The target is a TerD domain-containing protein: MGVTLAKGGNVSLSKAAPNLTQVLVGLGWDARSTTGAPFDLDASALVCSSGRVLGDEWFVFYNQLKSPDGSIEHTGDNLTGEGDGDDESLLVDLSKVPAHCDKIVFPVSIHMADERGQTFGQVSNAFIRVVNQADGQELARYDLSEDASTETAMIFGELYRYQGEWKFRAVGQGYASGLRGIALDFGVNVS

The starting nanobody, numbered sequentially along its chain: EVQLLESGGGEVQPGGSLRLSCAASGGSFKIHIMSWYRQAPGKQREWVSTIRMGGSTEYAESVKGRFTISRDNAKNTLYLQMSSLRAEDTAVYYCAKANDFAKYGYDRPDNYGYWGQGTLVTVKP

Backbone model:
């Protein structure tokens, strides 16, 4: 049975699942618009070393669905039928992740949020979870409960290396500047 | 600032071929949607084709099967290979780079913040 984390908490995935190589990072939410416009949330990943992406190609999002080496792939579809069902998923092959990558960050953003008057204050039941692809077991979960009435993007969680292990950390950090603000903070060259 | 420079236009006989190039500088070419548009004299600008960073492509029905869009991210260059050209393909062809984080509506010029000056393609009668 996996671990449900509080904001800022962490867990060793390697200790929970020895020989772990392939994970599914599932992200989900419930969102209703009071303006009539549907919510369009997107999950993404930033593959980093020392707080910066390895290069612009290592920003995996709706316009770049795979990392250059295929270690990270945005599928969009729910690959499991377990629990509440994921709205979006990313597949991560930990054995392919470059050795100098120390962290993979998973934001969720609201597309065209400013134009539609939408924020994470209108989003409920948001979560991120990590599933072992080999057996479908949920290894870690973070249910976001923060009031984010001004934020249009949020880092849900991250995978990171620590002392030879892969670990997961619950983050829950919001951005009023949206996905662009997150991308800039991690060194993506945006224009 | 982002700059886009088209080249490769010229005169060609019906059924002929041309390859257009668009050199991009000053921006993040690799992570954006890129498109070709064209504008015939007296007509509105018309979407031709789109390519995403991951290589997926879309084509207007009028060019599908005859035109191929491609990109070389190492050279920051977008291409349009045109074959089986017809008189109705005569137009100024424009390279366009989508606004940051655009997701849908690639056939709408409002989603493109950066445009080249164009290159003329003339298909002789």
């Amino acid at each position: 049975m996996g671990v449900t984390l509080a904001k800022g908490g962490n867990v060793s995935l390697s200790k929970a699942a020895p020989n772990l190589t392939q994970v599914l990072v599932g992200l989900g939410w419930d969102a209703r618009s009071t303006t009539g416009a549907p919510f369009d949330l997107d999950a993404s990943a930033l593959v980093c070393s020392s707080g910066r992406v390895l290069g612009d190609e290592w920003f995996v999002f709706y316009n770049q669905l795979k990392s250059p080496d295929g270690s990270i792939e945005h599928t969009g579809d729910n690959l499991t039928g377990e629990g509440d069902g994921d709205d979006e998923s990313l597949l991560v092959d930990l054995s392919k992740v470059p050795a100098h990558c120390d962290k993979i960050v998973f934001p969720v953003s609201i597309h065209m949020a400013d134009e539609r008057g939408q924020t994470f204050g209108q989003v409920s039941n948001a979560f991120i979870r990590v599933v072992n692809q080999a057996d479908g077991q949920e290894l870690a979960r973070y249910d976001l409960s923060e009031d984010a009435s001004t934020e249009t993007a949020m880092i849900f969680g991250e995978l990171y290396r620590y002392q030879g292990e892969w670990k997961f950390r619950a983050v829950g950090q919001g951005y009023a500047s949206g996905l662009r603000g997150i991308a800039l903070d991690f060194g993506v060259n945006v224009s | 600032e982002v700059q886009l420079l088209e080249s490769g236009g010229g005169e060609v006989q019906p059924g002929g071929s041309l390859r257009l190039s668009c050199a991009a500088s000053g921006g993040s070419f690799k992570i954006h949607i890129m498109s070709w548009y064209r504008q015939a004299p007296g007509k509105q600008r018309e979407w031709v084709s789109t390519i995403r960073m991951g290589g997926s492509t879309e084509y207007a029905e009028s060019v599908k099967g005859r035109f191929t869009i491609s990109r070389d991210n190492a050279k920051n260059t977008l291409y349009l290979q045109m074959s089986s050209l017809r008189a109705e393909d005569t137009a100024v062809y424009y390279c366009a780079k989508a606004n940051d984080f655009a997701k849908y509506g690639y056939d709408r010029p409002d989603n493109y913040g950066y445009w080249g000056q164009g290159t003329l393609v003339t298909v002789k009668p």

All structures and outcomes here are model predictions, with no experimental testing behind them.

## Position 100

In the binder's CDR3, D100 forms a salt bridge with target R180 and a hydrogen bond to the backbone of target S191. What happens with D100L?

Predicted affinity rises sharply, and this variant becomes the parent. L100 lies against target F61 and V190, and its backbone bonds to target N63, while binder V2 and K97 now engage S191. This hydrophobic patch probably suits leucine better than a charge that is costly to take out of water.

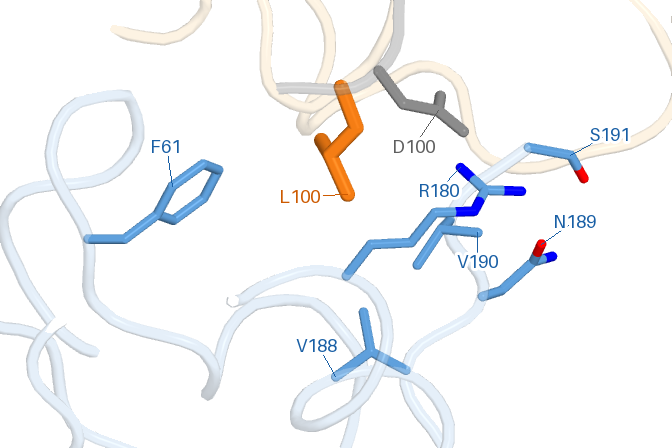
D100L near target F61, R180 and V188 to S191, with the old side chain gray, the new one orange and target residues blue. Dashes in these pictures mark polar contacts in a single prediction; the text counts only contacts that most of the models share.

## Position 114

Binder Y114 rests against S191, the target's last residue. Does removing its hydroxyl with Y114F matter?

The ranking is essentially unchanged, and the parent stays. F114 keeps the contact, suggesting that the ring is enough to make it.

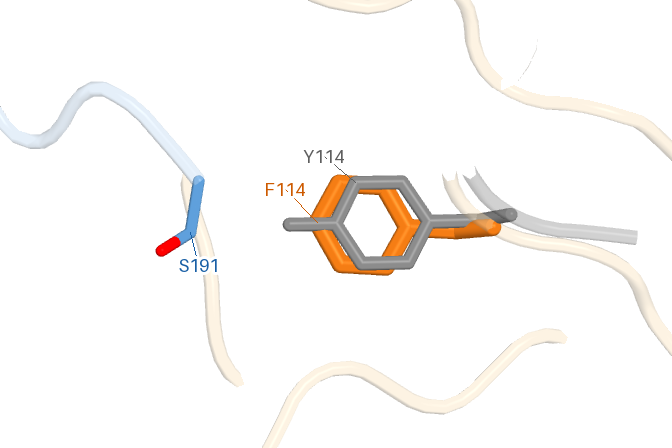
Y114F beside target S191.

## Position 97

Binder K97 donates a hydrogen bond to the backbone of target S191. Can a shorter polar side chain, K97T, stand in?

The variant ranks far lower and is dropped. T97 has no stable contact, and binder V2 and S28 also let go of S191. Lysine's reach, and perhaps its charge, seems to help secure the target's tail.

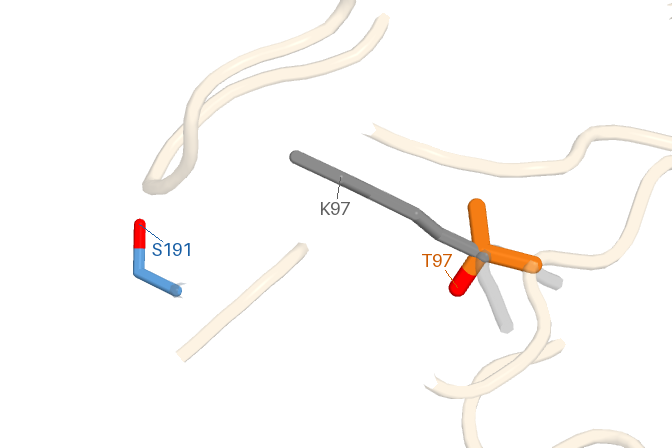
K97T beside target S191.

## Positions 27 and 32

In the binder's CDR1, G27 grazes target N189 and S191, and H32 grazes target V190 and S191. What do the larger side chains of G27Q/H32Y bring?

The pair underperforms the parent in silico. Neither new residue settles on the target, and binder S28 loses its bonds to the backbone of target N189 and S191, though it gains one to target D56. Either mutation could be displacing the loop.

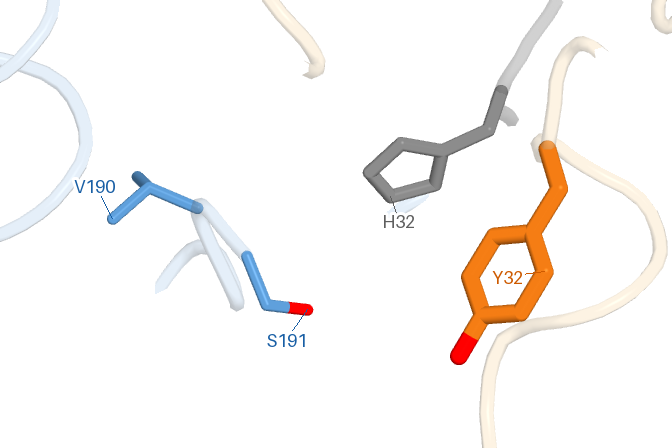
H32Y with target V190 and S191.

## Positions 31 and 53

Binder I31 touches target D56, E57 and Q64, while M53, in CDR2, touches target N63. How does I31S/M53Y fare, shrinking one and enlarging the other?

It ranks about level with the parent, which is retained. S31 and Y53 both contact target Q64. Both mutations may be tolerated, or their effects may cancel.

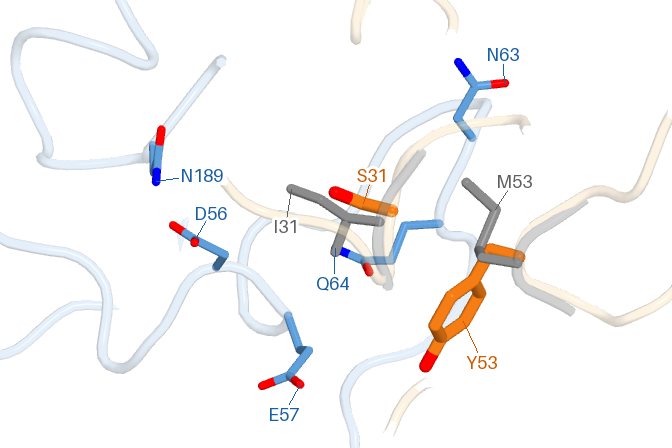
I31S/M53Y among target D56, E57, N63, Q64 and N189.

## Positions 27 and 109

Binder G27 only brushes target N189 and S191, and binder P109 has no lasting contact. What should we expect of G27F/P109E?

Predicted affinity falls. F27 engages no more than glycine does, E109 finds no partner, and binder V2 and S28 lose contacts with the target's tail. CDR1 may need glycine's flexibility, although losing proline's rigidity in CDR3 could also contribute.

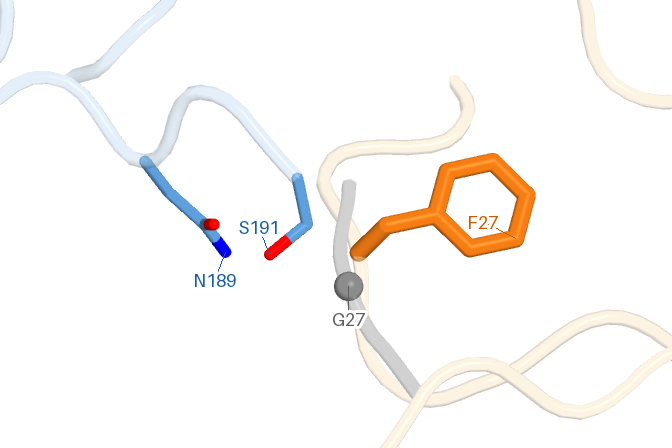
G27F near target N189 and S191.

## Positions 98 and 113

Neither A98 nor G113, both in the binder's CDR3, touches the target consistently. Does introducing opposite charges with A98R/G113D change anything?

This variant ranks higher and becomes the parent. R98 merely skims target N63, and D113 makes no regular contact. Elsewhere, binder H32 gains a bond to the backbone of target V190, binder K103 leans on target D40, and binder S28 trades a bond to target N189 for one to D56. The benefit may come indirectly through loop shape, and neither mutation can be credited alone.

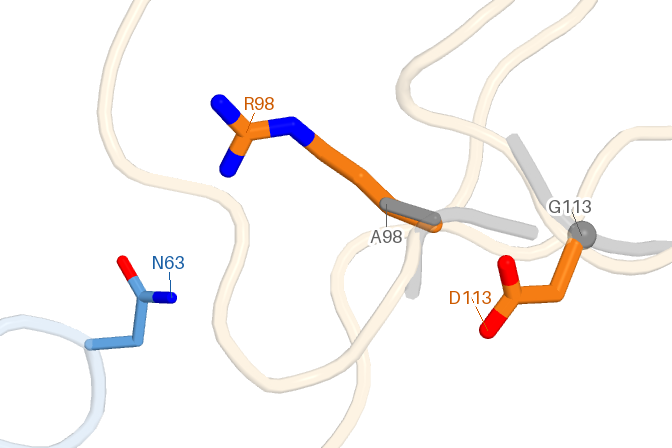
A98R/G113D with target N63.

## Positions 31 and 53 again

Binder I31 still lies against target D56, E57 and Q64, and binder M53 against target N63. What if I31N/M53T makes both small and polar?

The pair is computed to be favorable and is carried into the new parent. N31 keeps contact with D56 and hydrogen-bonds to the backbone of target N189, while T53 bonds to the backbone of N63. Polar side chains plausibly suit this polar surface when they can reach backbone partners, though the separate contributions are unknown.

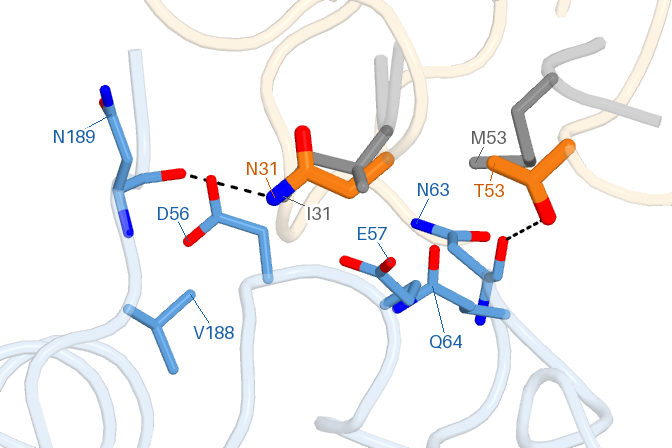
I31N/M53T among target D56, E57, N63, Q64, V188 and N189.

## Positions 97 and 114

Binder K97 bonds to the backbone of target S191, and binder Y114 sits against the same residue. How does that arrangement respond to K97R/Y114T?

Predicted affinity falls steeply. R97 preserves the bond, but T114 loses contact, as does binder V2, and binder S28 pulls away from target D56 and N189. Since phenylalanine serves at 114, the missing ring is a reasonable suspect, but arginine's bulk may matter too.

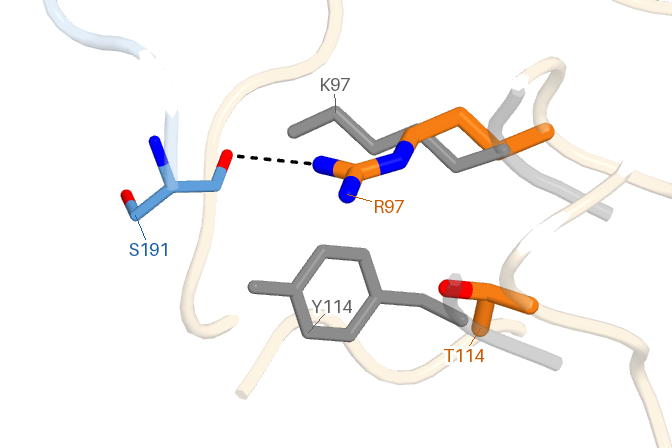
K97R/Y114T around target S191.

## Positions 31 and 114

Binder N31 touches target D56 and bonds to the backbone of target N189, while binder Y114 meets target S191. Where does the more hydrophobic N31F/Y114M rank?

It ranks far below the parent. F31 spreads across target D56, F59, F61, Q64 and V188, but the N189 bond is gone and M114 disengages. Binder S28 and H32 also lose their bonds to the target's tail. The broader contact apparently cannot repay those losses.

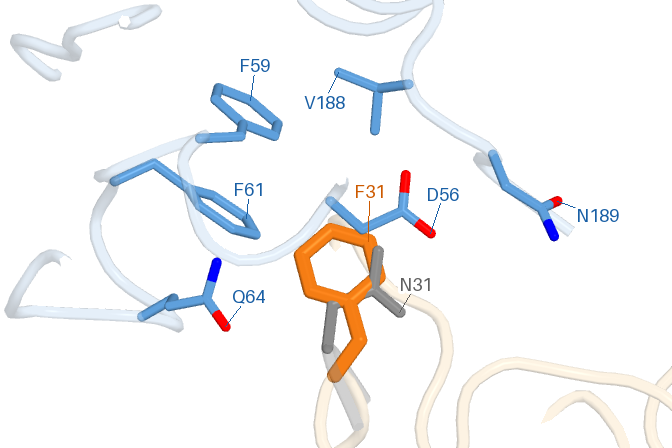
N31F among target D56, F59, F61, Q64, V188 and N189.

## Position 30

Binder K30 lies along target E57 and forms a salt bridge with it. Does K30R, with a different positive group, make a difference?

Predicted affinity holds roughly steady, so lysine stays. R30 forms the same bridge, suggesting that charge matters more here than exact shape.

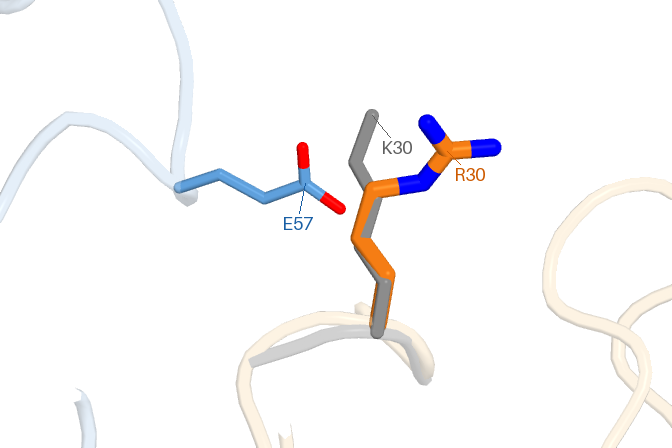
K30R beside target E57.

## Position 100 again

Binder L100 nestles against target F61 and V190, its backbone bonded to target N63. What does an aromatic ring, L100F, do here?

The mutation is computed to be about neutral and is not adopted. F100 keeps those contacts and adds target F59 and V188, while neighboring binder F101 loses F59. The ring may largely be redistributing contact within one patch.

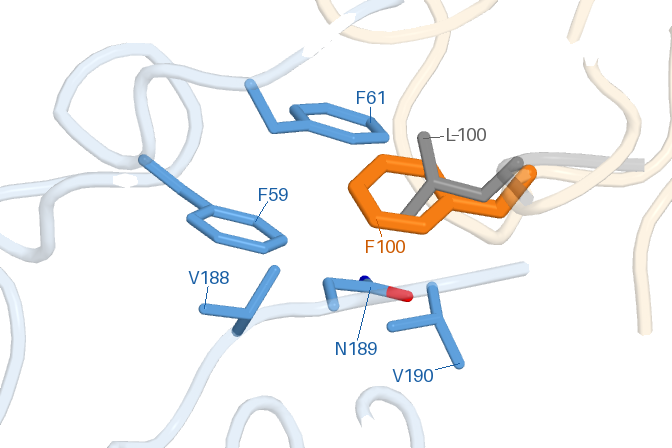
L100F with target F59, F61 and V188 to V190.

## Positions 27 and 31

Binder G27 sits at the edge of target N189 and S191, and binder N31 touches target D56 and bonds to N189. What follows from G27R/N31I, which restores the starting isoleucine?

The variant underperforms by a wide margin in silico. R27 finds no stable partner, and I31 contacts target D56, E57 and Q64 without the N189 bond. Binder S28 loses its backbone bond to S191, as with the earlier replacements of G27, so both mutations may loosen the tail.

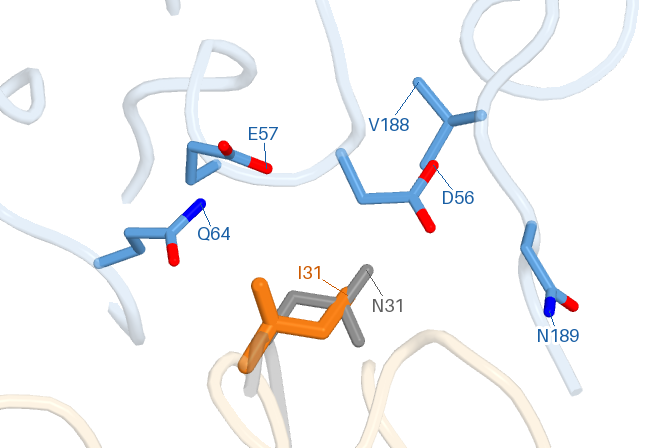
N31I among target D56, E57, Q64, V188 and N189.

## Position 102

Binder A102 bonds to target N63 through its backbone. Does branching the side chain with A102V affect the ranking?

There is no clear change, and the parent stands. V102 keeps the bond, and binder R98 gains one to N63. An interaction made by the backbone can presumably accommodate a modestly larger side chain.

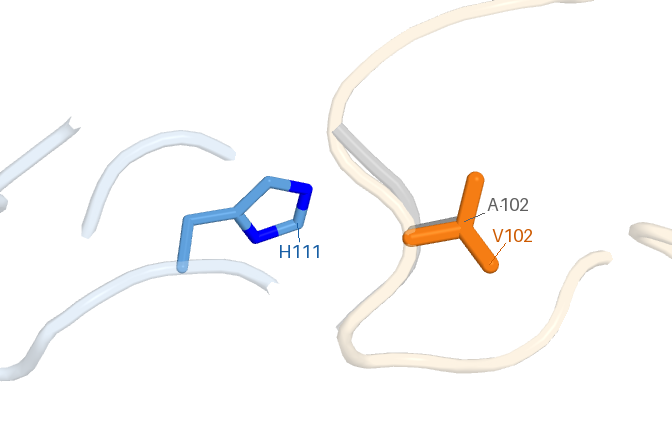
A102V near target H111.

## Positions 30 and 31

Binder K30 pairs with target E57, and binder N31 links target D56 and N189. How do the two rings of K30H/N31Y compare?

They are computed to be strongly unfavorable. H30 leaves the interface, while Y31 touches D56 and E57 and hydrogen-bonds to the latter. That bond is probably a poor exchange for the salt bridge and the link to N189, histidine being mostly uncharged at neutral pH.

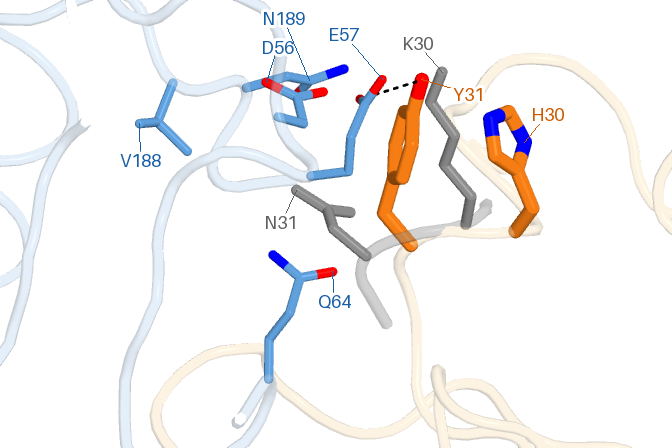
K30H/N31Y among target D56, E57, Q64, V188 and N189.

## Positions 27 and 102

Binder G27 lightly contacts target N189 and S191, and the backbone of binder A102 bonds to target N63. What is the effect of G27S/A102L?

The variant ranks much lower. L102 retains its bond and S27 just reaches N189, but binder V2 and S28 again lose contacts with the tail. That recurring pattern suggests a need for glycine at 27, though leucine may also be too large at 102.

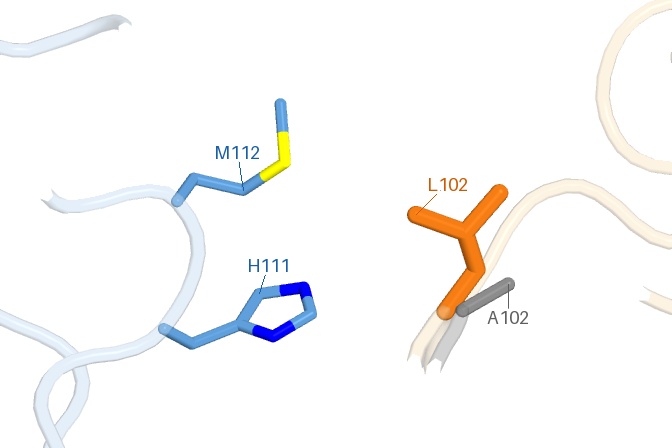
A102L near target H111 and M112.

## Positions 100 and 101

Binder L100 covers target F61 and V190, while binder F101 sits among target F59, L179, R180, A183 and V190. Does L100P/F101L, still nonpolar at both positions, serve as well?

Predicted affinity falls a long way. The backbone bonds to target Y62 and N63 survive, but P100 loses F61, and L101 loses A183 and V190. Some CDR1 contacts go too. The smaller residues likely underfill the patch, and proline may also strain the loop.

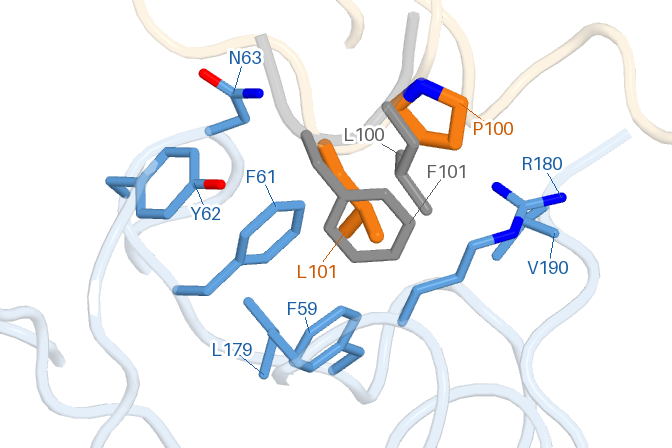
L100P/F101L with target F59, F61, Y62, N63, L179, R180 and V190.

## Positions 31 and 102

Binder N31 contacts target D56 and bonds to target N189, and binder A102 bonds to target N63. What happens with N31I/A102G?

The parent outperforms this variant in silico. I31 touches target D56 and E57 but lacks the N189 bond, G102 keeps its backbone bond, and binder T53 gains a bond to target Q64. The cost could lie in the lost asparagine bond, a more flexible CDR3, or both.

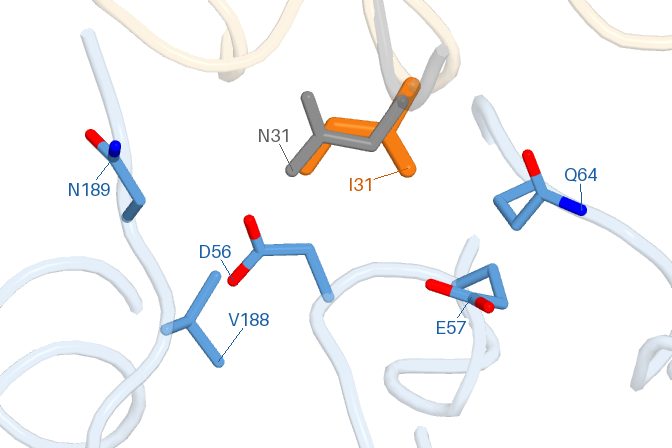
N31I with target D56, E57, Q64, V188 and N189.

## What the target wants

The best design overall carries I31N/M53T/A98R/D100L/G113D, ranks far higher than the start and has a confidently predicted interface: EVQLLESGGGEVQPGGSLRLSCAASGGSFKNHIMSWYRQAPGKQREWVSTIRTGGSTEYAESVKGRFTISRDNAKNTLYLQMSSLRAEDTAVYYCAKRNLFAKYGYDRPDNYDYWGQGTLVTVKP

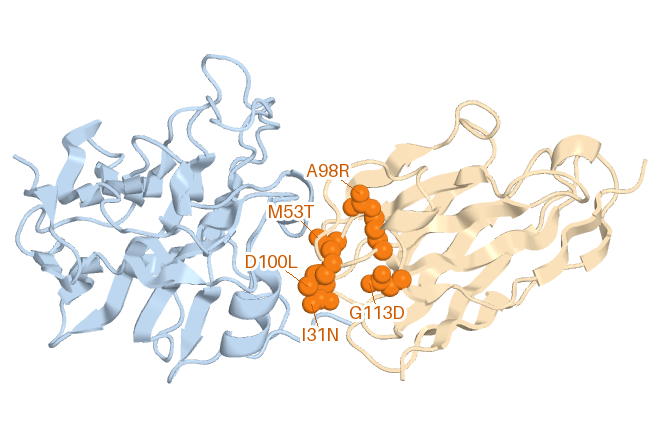
The final complex, with the target pale blue, the binder pale orange and side chains that differ from the start as orange spheres.

The predictions favor a hydrophobic center in CDR3: leucine or phenylalanine at 100 and phenylalanine at 101, covering target F59, F61, L179 and V190. The loop's backbone bonds to target Y62 and N63, with alanine or valine acceptable at 102. Nearby, binder K103 pairs with target D40 and D42, and binder Y104 meets target D40 and H111, though no variant tests either position.

Around this center, they favor a polar grip on the target's tail, N189 to S191, from binder S28, N31, H32 and K97, supported by glycine at 27 and an aromatic ring at 114. They also favor a positive charge at binder 30, facing target E57. Binder N31 with T53, and R98 with D113, are supported only as pairs.

The computed rankings argue against aspartate at binder 100 and threonine at 97. With less certainty, because these mutations come paired, they argue against replacing G27, putting a ring at 31, removing the ring at 114, or shrinking 100 and 101. Added contacts elsewhere are not predicted to make up for releasing the target's tail.